Student: A tyrosine on a helix, with other aromatic rings close by, marks this site on the polymerase beta nucleotidyltransferase domain-containing protein from Dissulfurispira thermophila.

The target sequence is: MPDKVDIFRHMKDNLSSAEIPAEIVAVYLYGSALEGRLRGDSDIDIAILPSPNVAEDDVLRLISIMEDIVTKKAKEIGLNNKVSVFNLKGRLVSVLLQYSVISNGSLIYELQQLRPYRRAFENYVKSEYFDFIPYYRELTEIRHGKAEV

The starting minibinder, 63 residues long, is: MKIELDTAYDEKSDIFQIQVRVSTDDGSKSVYLTKDLKGKPSLKRRREETKKLLDEALEEFNS

Backbone model:
């Protein structure tokens, strides 16, 4: 029944603080699993927001743990797709990618006591995104030198 | 020709990176340049550095 299963609903209903490390503030589902239909050769795309001050080595451990958790949850509904976990605060993460995850993706888990931190992170990303889009359009039009057909 | 502009920030190293790619529509020719800045630069500094980097990329692309 993979083509009829709502992976978003299943993940949202079945991820809990009992199994999610305390260092993870939020988990998002994004990409083909959310926007289009998940195909057999597609990855299940997960993004995590680590808590402040998590060391880089600890983030790698958290990624591995989340891959295992989401793989197990996917298997509960018959999905064997590879799970790809993305760290939203990773090295040199694109603002455009961050924005795409928080705006087009869906929140499937949050640590309630750090909700203000999550909201501040999301507001920061949105602010950066909207500061750049008008300016980037202006730069592109100037360099093309005309109204393009 | 496509112009792709993006930014990234790495909290651990405190590096803000500006990314510029200029390419043909089919991707057969591509210039990709980046610039690292320390910290979280002001919006004015980010805009200035993006313009300079784009000028550099366009000059290389057209050379």
């Amino acid at each position: 029944m993979p083509d009829k299963v709502d992976i978003f609903r299943h993940m949202k209903d079945n991820l809990s603080s009992a199994e999610i490390p305390a260092e993870i503030v939020a988990v998002y589902l994004y990409g083909s699993a959310l926007e289009g239909r998940l195909r057999g050769d597609s990855d299940i795309d997960i993004a995590i927001l680590p808590s402040p001050n998590v060391a880089e080595d600890d983030v790698l451990r958290l990624i591995s743990i989340m891959e295992d958790i989401v793989t197990k949850k996917a298997k509960e509904i018959g999905l064997n797709n590879k799970v790809s976990v993305f760290n939203l605060k990773g090295r040199l993460v694109s603002v455009l990618l961050q924005y795409s995850v928080i705006s087009n993706g869906s929140l499937i888990y949050e640590l309630q006591q750090l909700r203000p931190y999550r909201r501040a992170f999301e507001n920061y990303v949105k602010s950066e995104y909207f500061d750049f889009i008008p300016y980037y359009r202006e730069l592109t039009e100037i360099r093309h030198g005309k109204a393009e057909v | 020709m496509k112009i792709e502009l993006d930014t990234a920030y790495d909290e651990k190293s405190d590096i803000f990176q500006i990314q510029v790619r200029v390419s043909t529509d089919d991707g057969s020719k591509s210039v990709y340049l980046t610039k690292d800045l320390k910290g979280k630069p002001s919006l004015k500094r980010r805009r200035e550095e993006t313009k300079k980097l784009l000028d550099e990329a366009l000059e290389e692309f057209n050379s």

How do they meet?

Tutor: That tyrosine is the target's Y135. The binder's first helix lies against it and its neighbors, while the binder's first strand runs along target residues R91 to L96. All structures here are computed, and the effects on binding are estimates that no experiment has checked. We compare each mutant with the reference, meaning the best design so far.

Student: If we put D6Y in the binder, what outcome would you anticipate?

Tutor: A predicted decline. D6, on the first strand, hydrogen bonds to target S94 and to the backbone of target L96, against which it also rests. The mutant cannot be placed reliably, so its contacts are unknown, but a bulky ring may be unable to replace that short polar side chain.

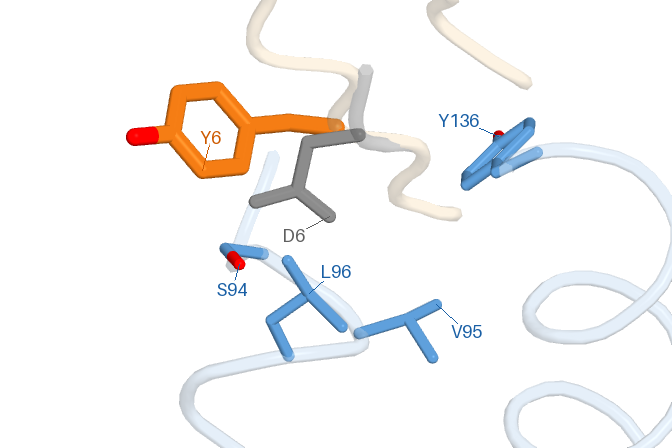
D6Y laid onto the earlier design's pose, with the old side chain gray, the new one orange, and target S94, V95, L96 and Y136 blue. These views use one predicted model apiece and draw its polar contacts as dashes; some don't hold up in repeat predictions, and the text doesn't count them.

Student: Does D6E retain, exceed or fall short of the reference's binding?

Tutor: It is predicted to fall short, again without a trustworthy pose. Glutamate keeps the charge and adds a methylene, which suggests that the hydrogen bonds here depend on aspartate's shorter reach.

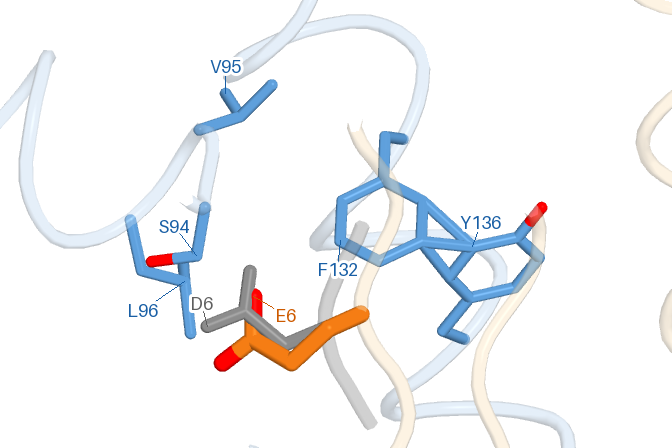
D6E beside target S94, V95 and L96.

Student: Which way does affinity move with K12R?

Tutor: Predicted affinity stays put. K12, in a binder loop, only grazes target A55 and E56. Arginine forms a salt bridge with E56 but approaches the target's positive R91, and binder D6 loses its bond to the target's L96 backbone. These effects may cancel, and the reference stands.

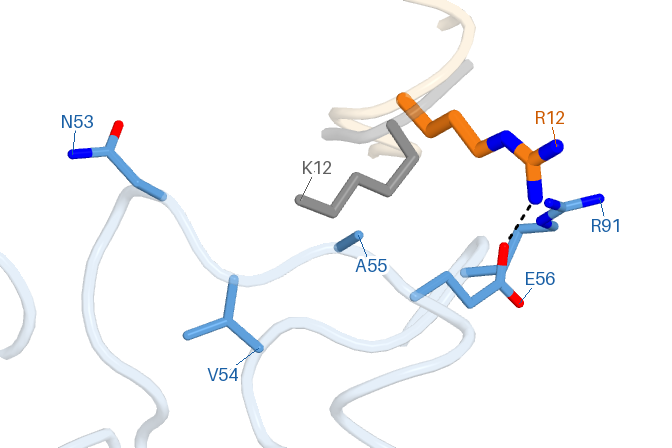
K12R with target A55, E56 and R91.

Student: How would D55W change engagement with the target?

Tutor: It weakens the modeled engagement. D55, on the binder's helix, forms a salt bridge with target R143. Tryptophan has no charge to offer that arginine, a plausible cause, though the mutant's placement is too uncertain to describe.

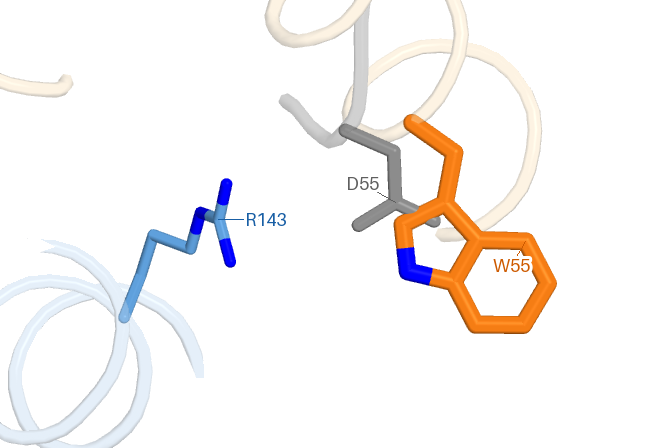
D55W beside target R143.

Student: Does T7I cost us anything in binding?

Tutor: No, it is predicted to gain binding, and it joins the reference. This first-strand position keeps its backbone hydrogen bond with target V95 and its contact with target F132, and isoleucine now packs against V95 too. A fully nonpolar side chain probably suits these hydrophobic neighbors better than threonine does. Meanwhile, binder R47 trades a backbone hydrogen bond to target Y135 for a salt bridge with target E138.

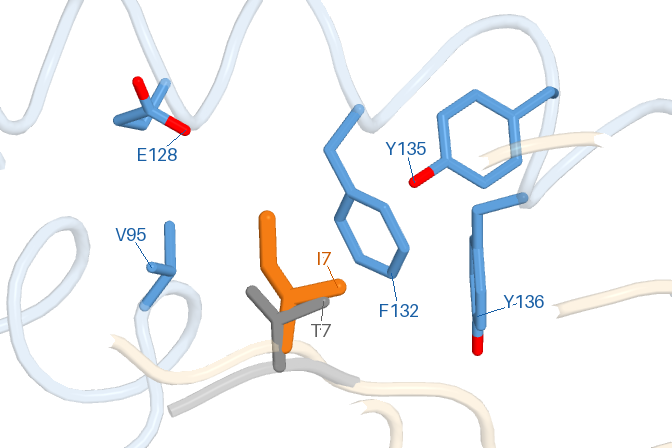
T7I among target V95, F132, Y135 and Y136.

Student: What would you anticipate from K51E?

Tutor: A decline in predicted binding. K51, on the binder's helix, rests on target L139 near the like charge of R143. Glutamate keeps the packing and forms a salt bridge with that arginine, which looks favorable, although binder I3 loses contact with it. The contacts don't readily explain this result.

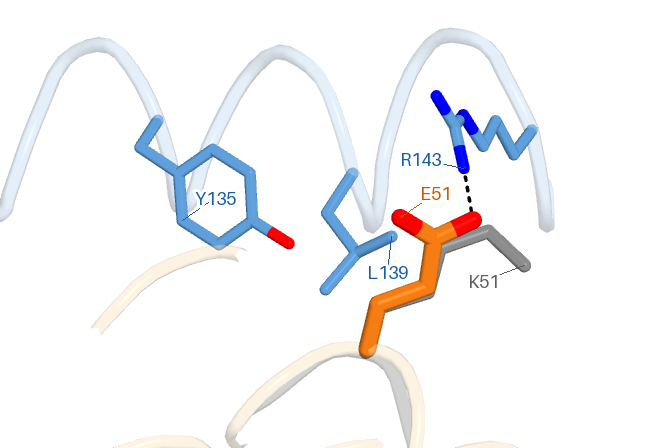
K51E with target Y135, L139 and R143.

Student: Does Q19R match the reference, exceed it or fall short?

Tutor: It exceeds it by a wide predicted margin. Q19, on the binder's second strand, scarcely reaches target L92, whereas the longer arginine hydrogen bonds to that residue's backbone. This seems to outweigh the loss of binder D6's bond to the target's L96 backbone and of binder A8's contact with target V93. The reference now carries T7I/Q19R.

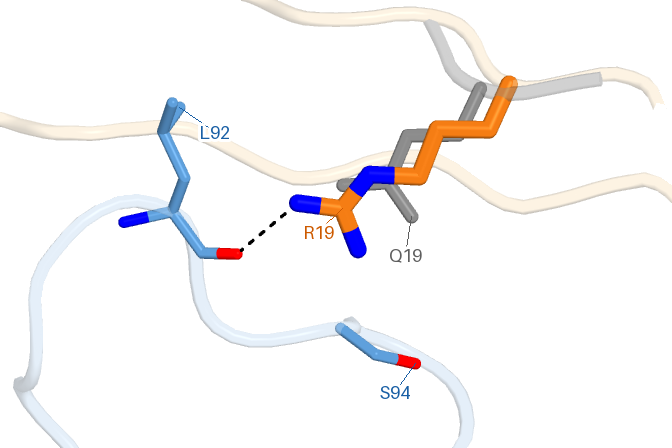
Q19R beside target L92 and S94.

Student: Where does affinity go with R19F?

Tutor: Steeply downward, in the prediction. Phenylalanine's side chain cannot donate the hydrogen bond to target L92 and only brushes that residue. Binder A8 regains contact with target V93, apparently poor compensation. With glutamine also doing much worse than arginine, the position seems to need both reach and a donor.

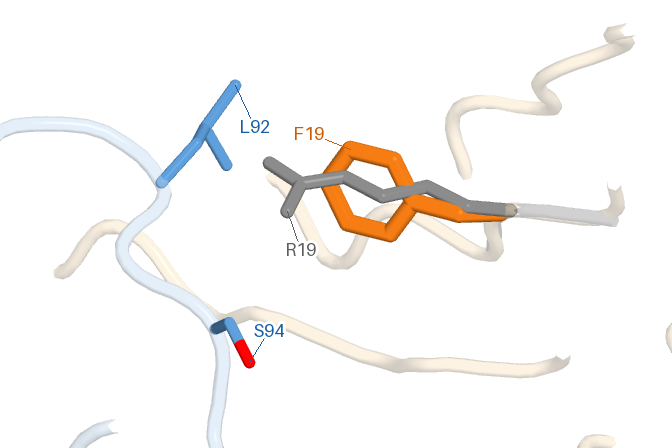
R19F beside target L92 and S94.

Student: What does I7L do to engagement?

Tutor: It is expected to weaken it. Leucine keeps the backbone bond with target V95 and the packing against V95 and F132, so the contacts don't explain the difference. Isoleucine may do best because it combines a nonpolar surface, which threonine partly lacks, with the strand-favoring beta branch that leucine lacks.

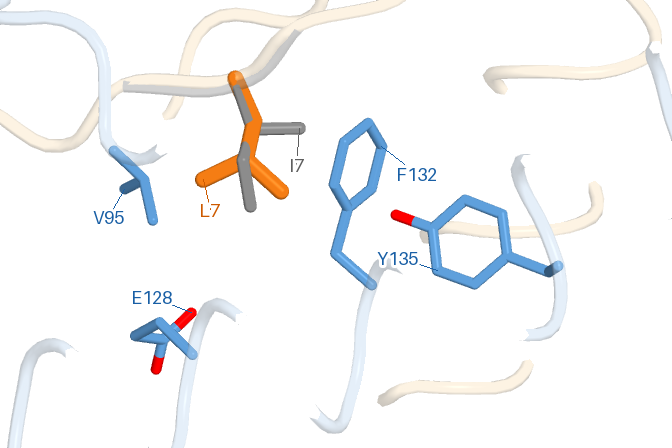
I7L among target V95, F132 and Y135.

Student: Is there a binding cost to D10S?

Tutor: No cost; predicted binding holds. In the reference, D10 on the first strand lies against target R91 and L92. Serine keeps only the L92 contact, so touching R91 appears dispensable. With nothing gained, D10 stays.

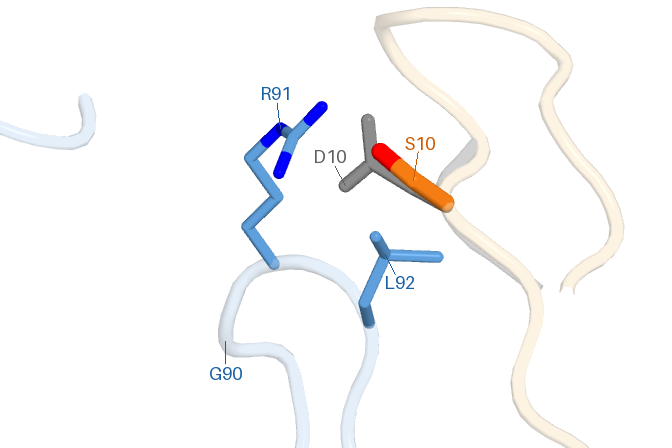
D10S with target G90, R91 and L92.

Student: Does R47N make this a weaker binder?

Tutor: Yes, much weaker by the prediction. R47, on the binder's helix, lies against target Y135 and pairs with target E138. Asparagine still touches Y135 and adds a backbone hydrogen bond to it, but the salt bridge disappears. Binder T50 and K51 also lose target L139, and binder L5 loses target T140. The long, charged side chain may help seat this whole region.

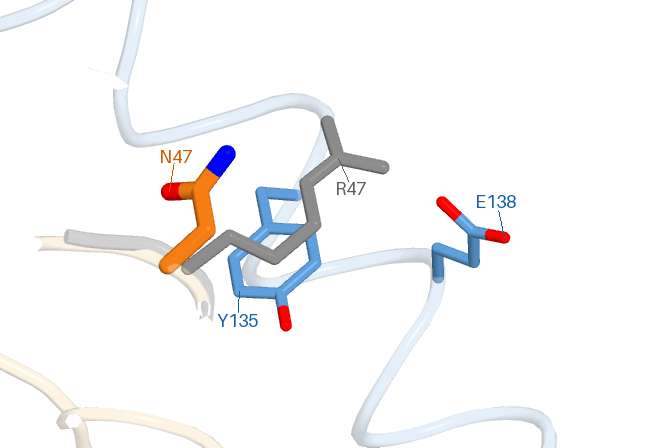
R47N beside target Y135 and E138.

Student: And what outcome would you expect for T50H?

Tutor: A predicted improvement. T50, on the same helix, contacts target Y135 and L139. Histidine gives up L139 but packs against both F132 and Y135 and hydrogen bonds to the tyrosine. A polar ring plausibly suits this aromatic patch by offering a flat surface and a bonding partner together. The reference becomes T7I/Q19R/T50H.

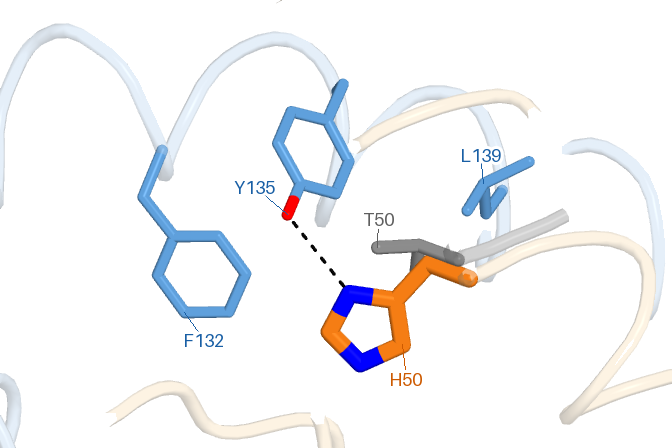
T50H among target F132, Y135 and L139.

Student: How does K51R measure up to that reference?

Tutor: It retains about the same computed binding. Arginine rests on target L139 as lysine does, and the close approach to target R143 is gone. Relieving that apparent repulsion brings no clear benefit, just as reversing the charge brings none, so K51 stays.

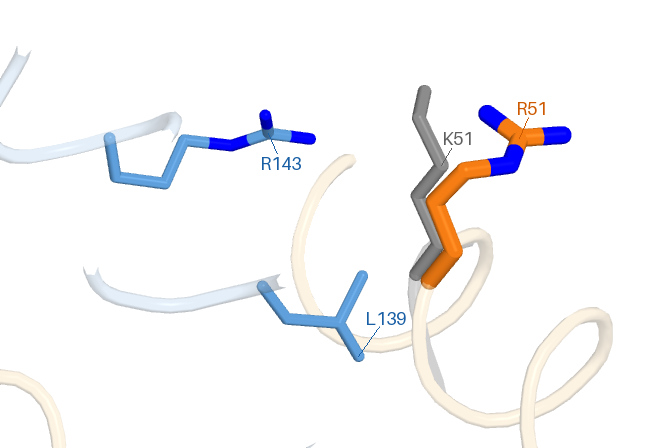
K51R beside target L139 and R143.

Student: In which direction does A8Y move affinity?

Tutor: Far downward, as modeled. A8, on the first strand, sits against target L92, while tyrosine contacts target G90 and R91 instead. Binder I7 loses its backbone bond with target V95, and binder D6 loses its hold on target S94 and L96. New bonds form from binder D6 and R19 to the target backbone at V95 and R91, respectively, but the large ring appears to push the strand out of its pairing.

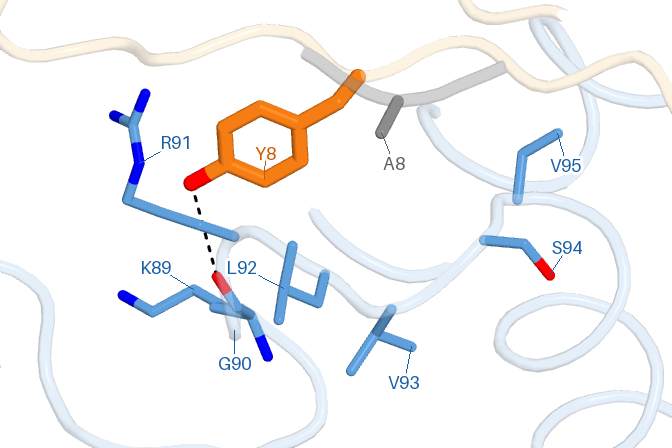
A8Y along target residues K89 to V95.

Student: How would R46M alter engagement?

Tutor: It weakens predicted engagement. R46, on the binder's helix, forms a salt bridge with target E128 and leans on target Y135. Methionine preserves the tyrosine contact but has no charge, so the missing salt bridge is the likely cost.

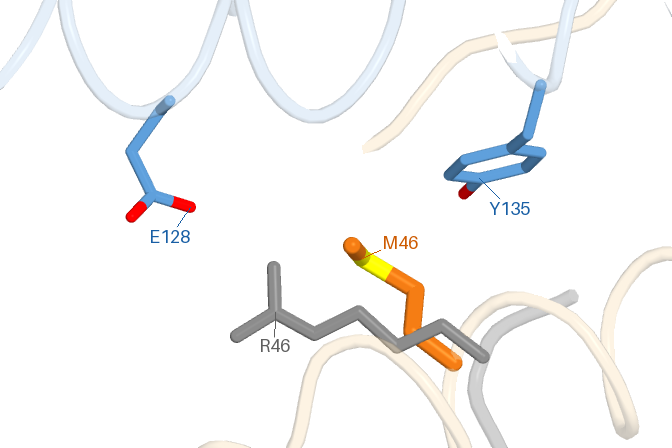
R46M with target E128 and Y135.

Student: Does R46I cost us any binding?

Tutor: Yes, a large loss is predicted. Isoleucine also touches target Y135 without pairing with E128. In addition, binder H50 loses target F132 and binder L5 loses target T140, despite a new backbone hydrogen bond from binder I3 to target Y136. A short, beta-branched residue may fit this helix position less well than flexible methionine.

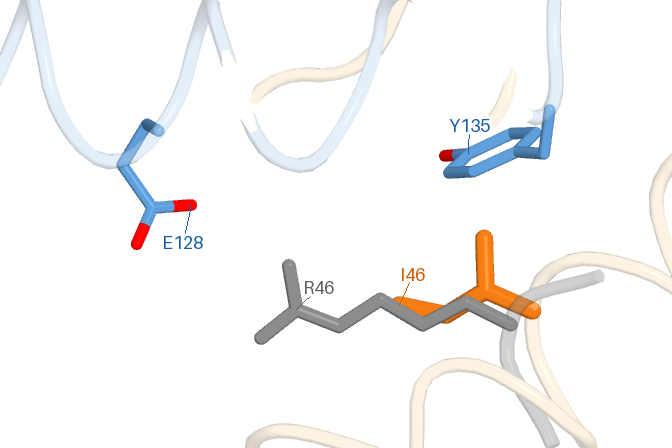
R46I with target E128 and Y135.

Student: Is the binder any weaker with L58I?

Tutor: No, predicted binding is essentially unchanged. In the reference, L58 near the end of the helix only skims target R143, and isoleucine makes no lasting contact. There seems little to lose here, and leucine stays.

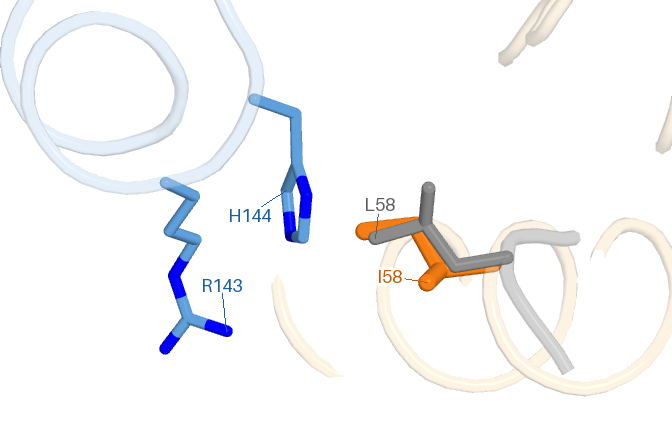
L58I near target R143 and H144.

Student: What would you anticipate with E4D?

Tutor: Essentially no predicted change. At this first-strand position, either acidic residue hardly meets target Y136, which probably explains why shortening it matters so little. E4 is kept.

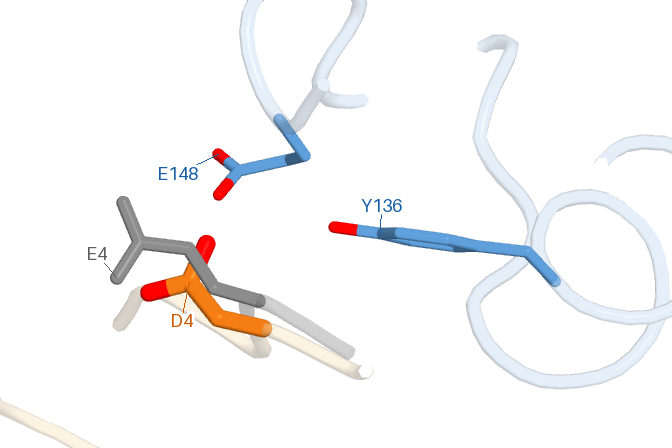
E4D near target Y136 and E148.

Student: Which design comes out best overall?

Tutor: The one carrying T7I/Q19R/T50H. It is predicted to bind far better than the start, and its interface is modeled with confidence.

Its sequence is: MKIELDIAYDEKSDIFQIRVRVSTDDGSKSVYLTKDLKGKPSLKRRREEHKKLLDEALEEFNS

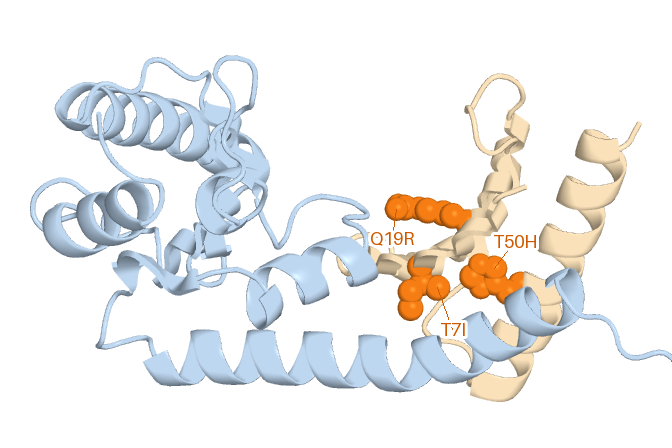
The whole final complex, with the target pale blue, the binder pale orange and the T7I/Q19R/T50H side chains as orange spheres.

Student: So what does this target want from a binder?

Tutor: The predictions favor a closely fitted strand along target L92 to L96. On the binder, that means a short aspartate at 6 to bond with target S94, isoleucine at 7 against target V95 and F132, and a small residue at 8. From the neighboring strand, arginine at 19 supplies a long donor for the target's L92 backbone.

On the binder's helix, they favor surrounding target Y135: arginines at 46 and 47 lie against it while pairing with target E128 and E138, and histidine at 50 touches both it and F132. Farther along, lysine or arginine at 51 covers target L139, and aspartate at 55 pairs with target R143.

They disfavor a longer side chain at 6, leucine at 7, large rings at 8, 19 or 55, glutamate at 51, and neutral replacements at 46 or 47. Binder positions 4, 10, 12 and 58 tolerate the modest substitutions tried, with no predicted gain.